# A nanobody against an endonuclease

The nanobody covers a stretch of the endonuclease where a helix lies beside short strands and their connecting loops. This surface mixes aromatic and aliphatic side chains with lysines and glutamates.

Target sequence: MPWMQFKPSPVPYVIQHKYKPDFKVSTLQPCGSTKNLLVEVKGYFQEASEASKYIWVREALPPDTELVFIFERPNTACHWLSKRKDGTKQSMAEWAERNGFRWFTLETFKESFPNE

Starting nanobody: QVQLQESGGGLVQAGGSLRLSCAAAGRTFSINAVGWFRQAPGKEREFVGTMRWRTLSTYYADSVKGRFIISRDNAKNTVYLQMNSLKPEDTAVYYCAAATYHEESGEFDMYWGQGTQVTVSS

Computed backbone of the complex, before any changes:
Amino acid sequence: MPWMQFKPSPVPYVIQHKYKPDFKVSTLQPCGSTKNLLVEVKGYFQEASEASKYIWVREALPPDTELVFIFERPNTACHWLSKRKDGTKQSMAEWAERNGFRWFTLETFKESFPNE
Amino acid sequence: QVQLQESGGGLVQAGGSLRLSCAAAGRTFSINAVGWFRQAPGKEREFVGTMRWRTLSTYYADSVKGRFIISRDNAKNTVYLQMNSLKPEDTAVYYCAAATYHEESGEFDMYWGQGTQVTVSS
């Protein structure tokens, strides 16, 4: 059948993964709407692909929901990143700020969300 | 469930252009965002760019910003990655991905295609 070149894909290939943040905080706003925080507790990211996952997760969130981090050691270097000109590596806290994420320590999170 | 199938990969000279396609099927109404990722040999899969499903707003990795453009054809449920000014370091398997966020549980379902090879020769 040289004039009929159809290569059907009878079973589309899909890998499905689930991801669930460590916990969720919901607050009732004065206007009556709900704001949601998805919270991820991290010491560090194991690899660049984990950091990429969190960027994608944020972009999938609706406007009333935000992903935030609790860093156990916010000054830990992001080991997968190249050194900057001053010889240091970007810290976990600096990575979060550069990529538009709010971050906390456990202590500052408790101060900001005392009922959680 | 969401099924994804990439196409359009191939060999291209440095400085050239290539457009990848990702056909989405199944429960496409549930998609919150789509994304493109890539993996070069011996490297970790890295983020290329995302597009929010409803608003069409995009976010790109610094390495491709200004060169790559994500778009969508609503009539066909097809997402595109237009790759311009290609460099040898863009050589990778490119994956289309989709995310569904479940507000009640706070969980994500993430769907991945099989990937399509892009090779940029110098």

Numbering runs sequentially along each chain, without an antibody numbering scheme. All structures and binding changes here are computational predictions rather than observations. Each round mutates the incumbent, the best nanobody so far, and is compared with it.

## The helix face and its surroundings

What does G35Y do in CDR1? The modelled interface deteriorates sharply. The binder's Gly35 only grazes target Trp56, and with tyrosine there, no reliable pose emerges. A ring probably cannot fit where glycine leaves the helix room to approach.

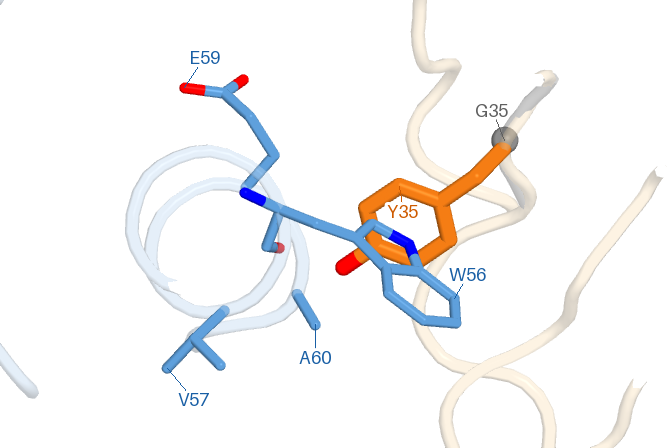
G35Y overlaid on the earlier pose, with the old side chain gray, the new one orange, and target Trp56, Val57, Glu59 and Ala60 blue. Each close-up shows one of several predicted models, with close polar atoms joined by dashes; only those that persist from model to model count as bonds in the text.

How does R52H/Y101F fare? Predicted binding is about the same. In CDR2, His52 gives up arginine's salt bridge and hydrogen bond to target Glu59 and rests against target Ala60. In CDR3, Phe101 keeps tyrosine's contacts with target Leu38, Leu61 and Pro62 and adds Thr65. Neither the bridge nor the hydroxyl seems essential, although opposing effects could cancel. The incumbent stays.

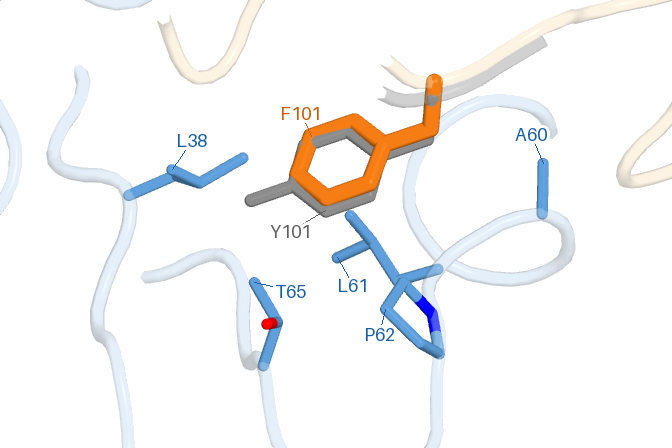
Y101F beside target Leu38, Ala60, Leu61, Pro62 and Thr65.

Does F29D matter? The modelled interface is essentially unchanged. Neither phenylalanine nor aspartate at this CDR1 position makes lasting contact with the target, which probably explains why so different a side chain is tolerated. It is not kept here.

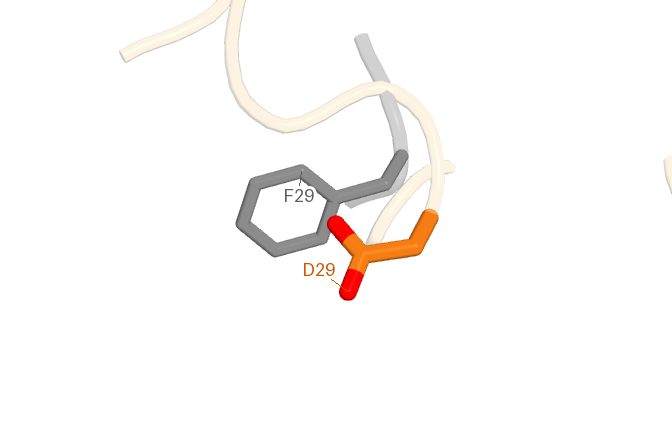
F29D, with no target residue near enough to draw.

What comes of A97S in CDR3? There is no appreciable predicted change. Serine preserves alanine's packing against target Trp56 and adds a hydrogen bond to it. The new bond may only repay the cost of taking a hydroxyl out of water, and alanine stays.

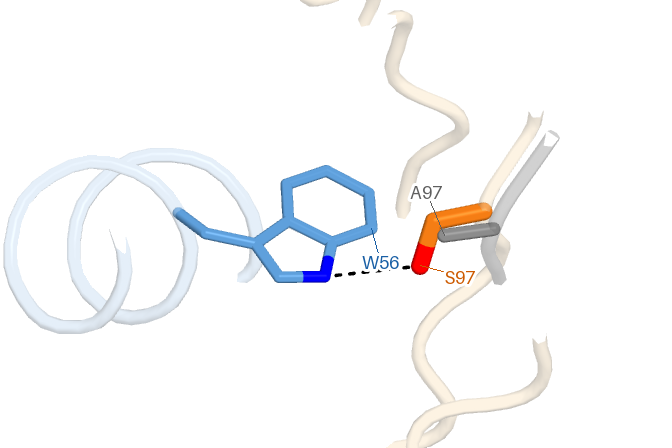
A97S next to target Trp56.

What happens with G35W/Y111F? The predicted loss is large, and the complex has no dependable pose. The binder's Tyr111, in CDR3, ordinarily lies against target Val14 and Gln16. Losing its hydroxyl cannot be judged separately, but round 1 makes crowding by tryptophan at binder position 35 the likelier cause.

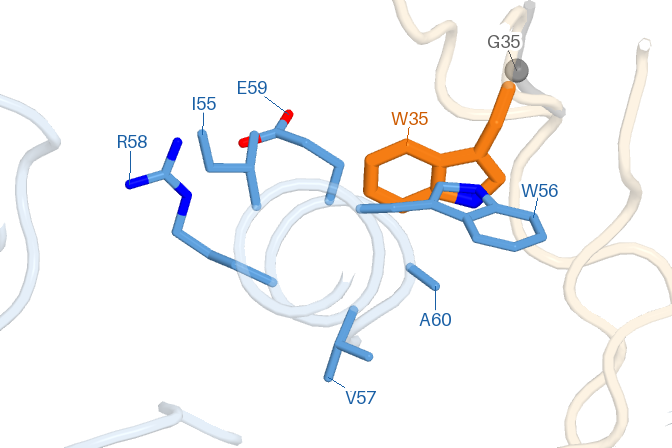
G35W overlaid on the earlier pose, near target Ile55, Trp56, Val57, Arg58, Glu59 and Ala60.

What about Y101H/D109Y, both in CDR3? The modelled interface deteriorates severely, leaving the binding pose uncertain. Histidine puts a more polar ring by target Leu38, Leu61 and Pro62. Tyrosine removes the carboxylate with which binder Asp109 hydrogen-bonds to target Gln16 and forms a salt bridge with Lys18. Either mutation could be responsible.

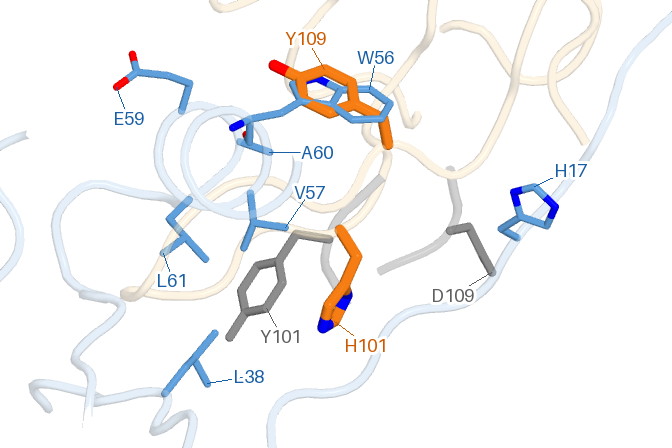
Y101H/D109Y overlaid on the earlier pose, with target His17, Leu38, Trp56, Val57, Glu59, Ala60 and Leu61.

## Between the strands and the helix

How does F108Y affect CDR3? It brings a predicted loss. The binder's Phe108 nestles among target Tyr19, Pro21, Leu38, Val57, Ala60 and Leu61. Tyrosine keeps the backbone hydrogen bond and packing with Tyr19 but loses the rest, suggesting that this largely nonpolar pocket accommodates a hydroxyl poorly.

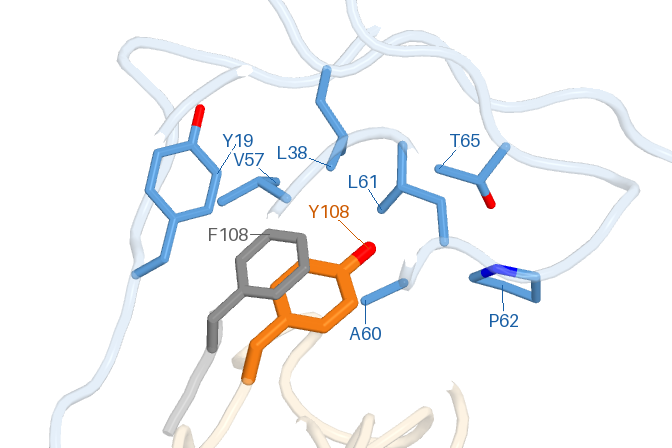
F108Y among target Tyr19, Leu38, Val57, Ala60, Leu61, Pro62 and Thr65.

What does A98L change in the same loop? The modelled interface holds steady. Leucine, like alanine, merely brushes target Trp56, so its extra bulk probably points away from the interface. The incumbent remains.

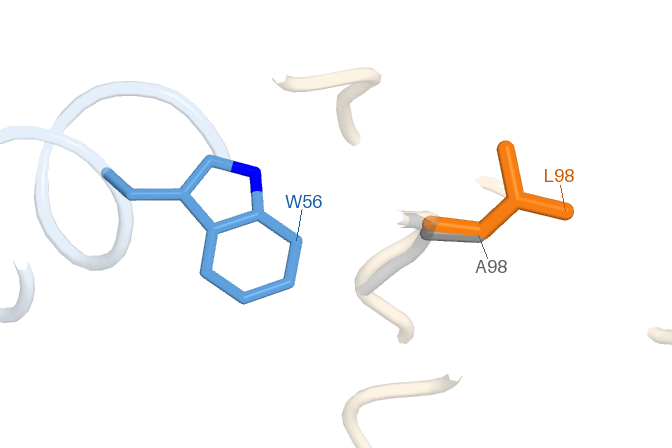
A98L near target Trp56.

How does the CDR3 pair A99D/Y111N turn out? A large predicted loss follows, with no trustworthy pose. Aspartate puts a charge where binder Ala99 touches target Trp56, while asparagine removes the ring lying against target Val14 and Gln16. Both could weaken packing, and their shares cannot be separated.

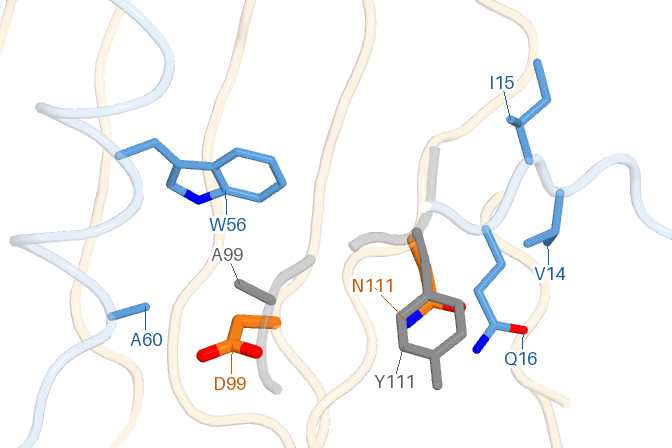
A99D/Y111N overlaid on the earlier pose, with target Val14, Ile15, Gln16, Trp56 and Ala60.

What is the effect of F108W? The modelled interface deteriorates. Tryptophan still reaches target Tyr19, Val57, Ala60 and Leu61, but loses Pro21, Leu38 and the backbone hydrogen bond with Tyr19. The larger ring seems to sit differently and displace the loop.

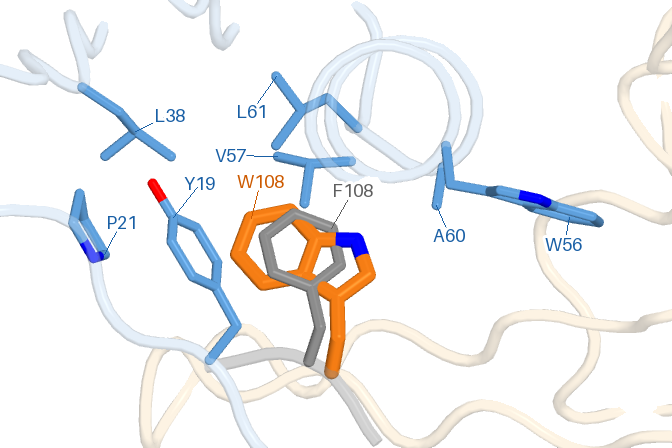
F108W among target Tyr19, Pro21, Leu38, Trp56, Val57, Ala60 and Leu61.

Where does G35F/F108D lead? To a steep predicted loss, without a credible pose. It places another ring at binder position 35, by target Trp56, and replaces the pocket-filling Phe108 with a small, charged residue. Earlier rounds make both suspect, so neither can take the blame alone.

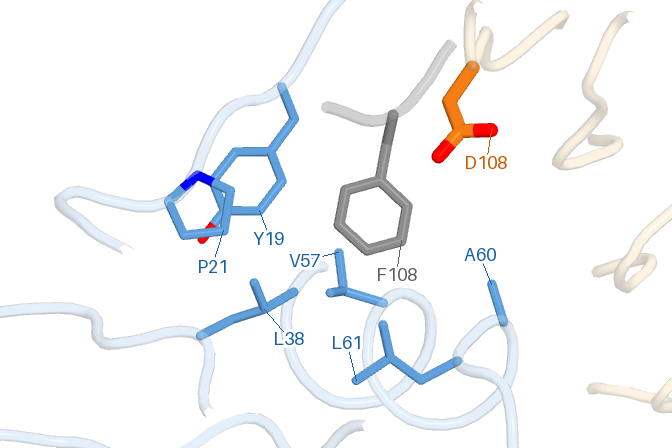
F108D overlaid on the earlier pose, with target Tyr19, Pro21, Leu38, Val57, Ala60 and Leu61.

And Y59H/A99S? The modelled interface deteriorates greatly, and no pose is convincing. The binder's Tyr59, in CDR2, normally rests on target Ile55 and Glu59, and its Ala99 on Trp56. Both replacements make these contacts with the helix more polar, but the cause of so large an effect is unresolved.

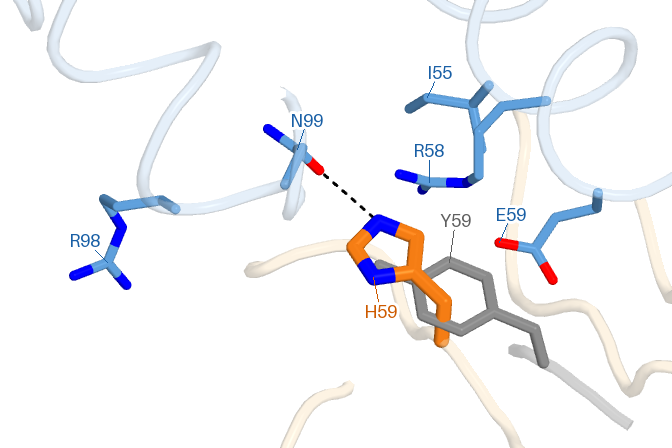
Y59H near target Ile55, Arg58, Glu59, Arg98 and Asn99.

## Along the CDR3 loop

What does F29D/G106D do? The modelled interface improves. Binder position 29 still makes no steady contact. Gly106 only skims the target, whereas Asp106 packs against target Lys24 and Leu38 and forms a salt bridge with Lys24. The backbone of binder Ser105 also gains a hydrogen bond to target Lys20. Since F29D alone made little difference, G106D probably supplies the gain. Both mutations enter the new incumbent.

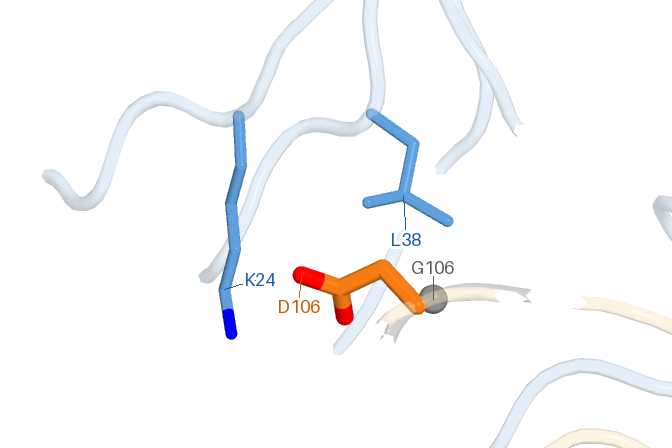
G106D beside target Lys24 and Leu38.

How does Y101K/D106Q compare? It gives a large predicted loss and no reliable pose. Glutamine cannot maintain the salt bridge to target Lys24, and lysine exchanges the ring on target Leu38, Leu61 and Pro62 for a flexible, charged chain. Both are plausible causes.

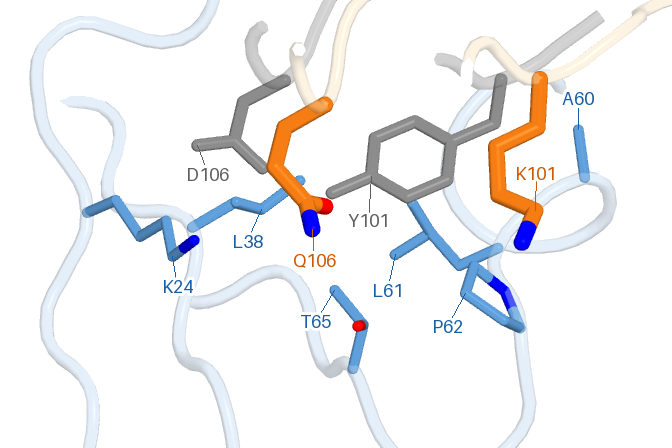
Y101K/D106Q with target Lys24, Leu38, Ala60, Leu61, Pro62 and Thr65.

What follows from A99I? A predicted gain. Alanine touches only target Trp56, while isoleucine also reaches Val57 and Ala60, apparently filling spare nonpolar space along the helix. The gain comes even though binder Asp62 loses its salt bridge to target Arg98. The incumbent now carries F29D/A99I/G106D.

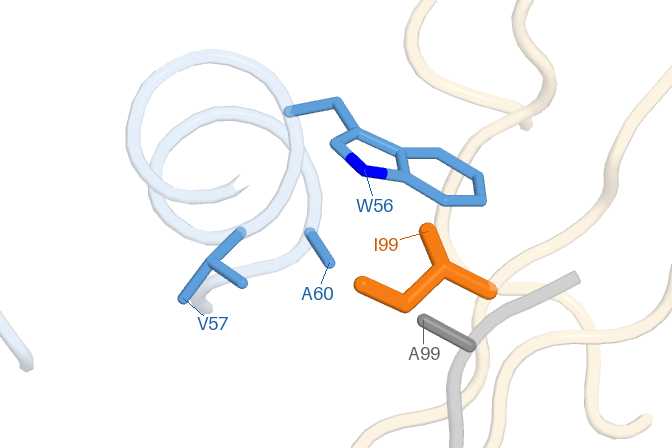
A99I against target Trp56, Val57 and Ala60.

## Around the end of the helix

What does F108M do to this incumbent? The modelled interface deteriorates. Methionine keeps the backbone hydrogen bond with target Tyr19 and packs against Tyr19, Val57 and Leu61, but no longer reaches Pro21, Leu38 or Ala60. A slim, flexible chain seems to fill the pocket less fully than a flat ring.

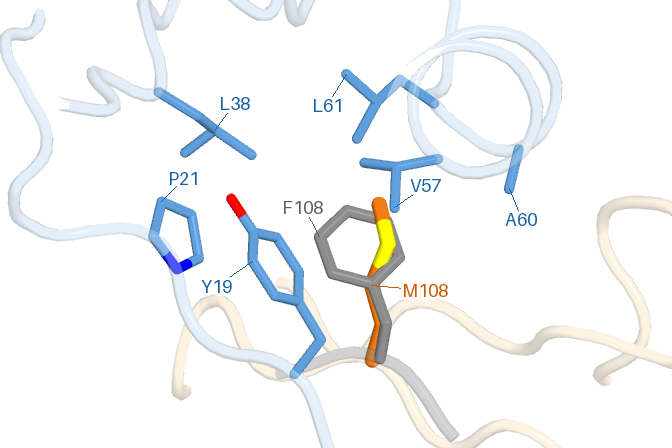
F108M among target Tyr19, Pro21, Leu38, Val57, Ala60 and Leu61.

How does F108W fare in this background? The predicted loss is large. Tryptophan retains the backbone hydrogen bond with target Tyr19 and all of phenylalanine's packing except that with Ala60, and even hydrogen-bonds to the backbone of target Val57. These contacts do not explain the size of the loss, though strain from an oversized ring is possible.

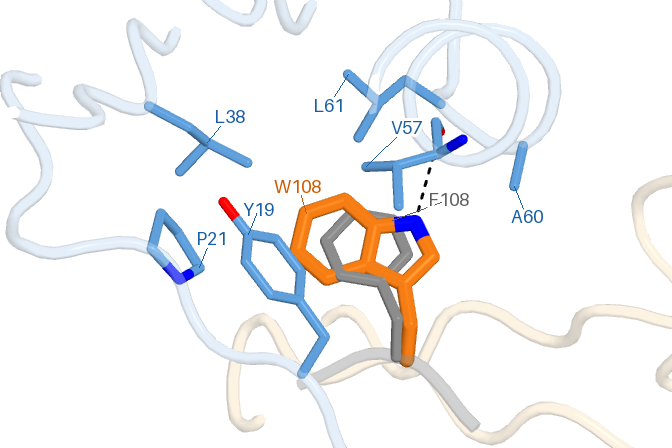
F108W with target Tyr19, Pro21, Leu38, Val57, Ala60 and Leu61.

What happens with Y101E? The modelled interface deteriorates sharply. Glutamate loses tyrosine's packing on target Leu38 and Leu61 and only grazes Pro62. The binder's Ser105 also loses its hydrogen bond to target Lys20, and its Phe108 slips off Pro21. The ring probably both covers a nonpolar patch and braces the loop, which a carboxylate does poorly.

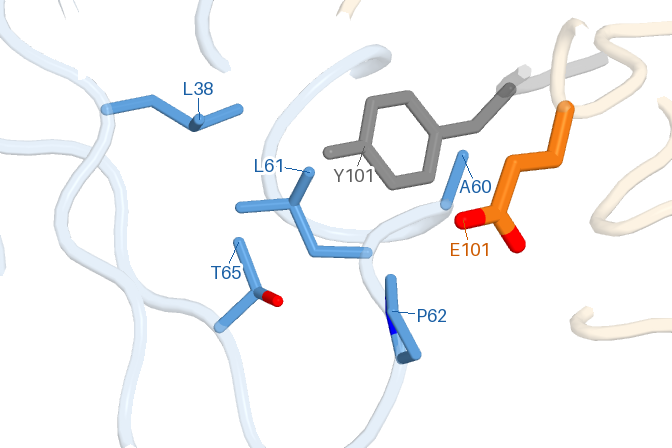
Y101E near target Leu38, Ala60, Leu61, Pro62 and Thr65.

What does R52S do in CDR2? Predicted binding hardly moves. Serine gives up the salt bridge and most contact with target Glu59, while binder Tyr59 gains packing on that glutamate and binder Asn32 hydrogen-bonds to the backbone of target Ala60. As in round 2, the bridge seems dispensable, perhaps because neighbours compensate. Arginine stays.

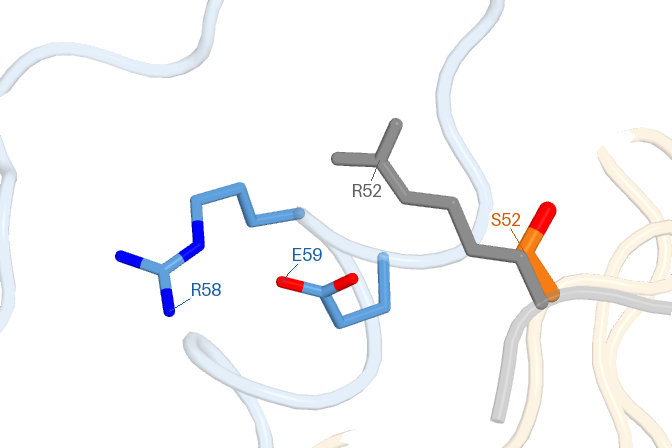
R52S beside target Arg58 and Glu59.

## What the target wants

The best design overall carries F29D/A99I/G106D. It shows a large predicted gain over the starting nanobody, with moderate confidence in its modelled interface.

Final nanobody: QVQLQESGGGLVQAGGSLRLSCAAAGRTDSINAVGWFRQAPGKEREFVGTMRWRTLSTYYADSVKGRFIISRDNAKNTVYLQMNSLKPEDTAVYYCAAITYHEESDEFDMYWGQGTQVTVSS

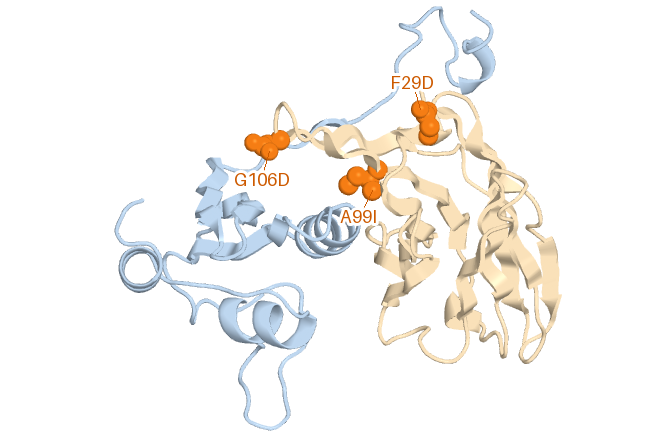
The whole final complex, with the target pale blue, the binder pale orange, and side chains that differ from the start as orange spheres.

The predictions favor an interface led by CDR3, with closely fitted nonpolar side chains. Binder position 108 does best with phenylalanine in the pocket between target Tyr19 and Leu61, where tyrosine, tryptophan and methionine all fall short. Position 99 benefits from isoleucine against target Trp56, Val57 and Ala60. Position 101 suits tyrosine, or probably phenylalanine, over target Leu38, Leu61 and Pro62.

Beside this core, the predictions favor aspartate at binder position 106, facing target Lys24. The binder's Asp109, Tyr59 and Tyr111 are prudent to keep, although none is mutated alone. So is the backbone pairing of binder Phe108 and Met110 with target Tyr19 and His17. Binder positions 29, 52, 97 and 98 tolerate the replacements tried.

The predictions argue against an aromatic ring in place of the binder's Gly35, a charge at position 101, and exchanging Phe108 for something larger, slimmer or more polar. An added hydrogen bond is no guarantee of a predicted gain on this surface, where the fit of the side chain appears to matter more.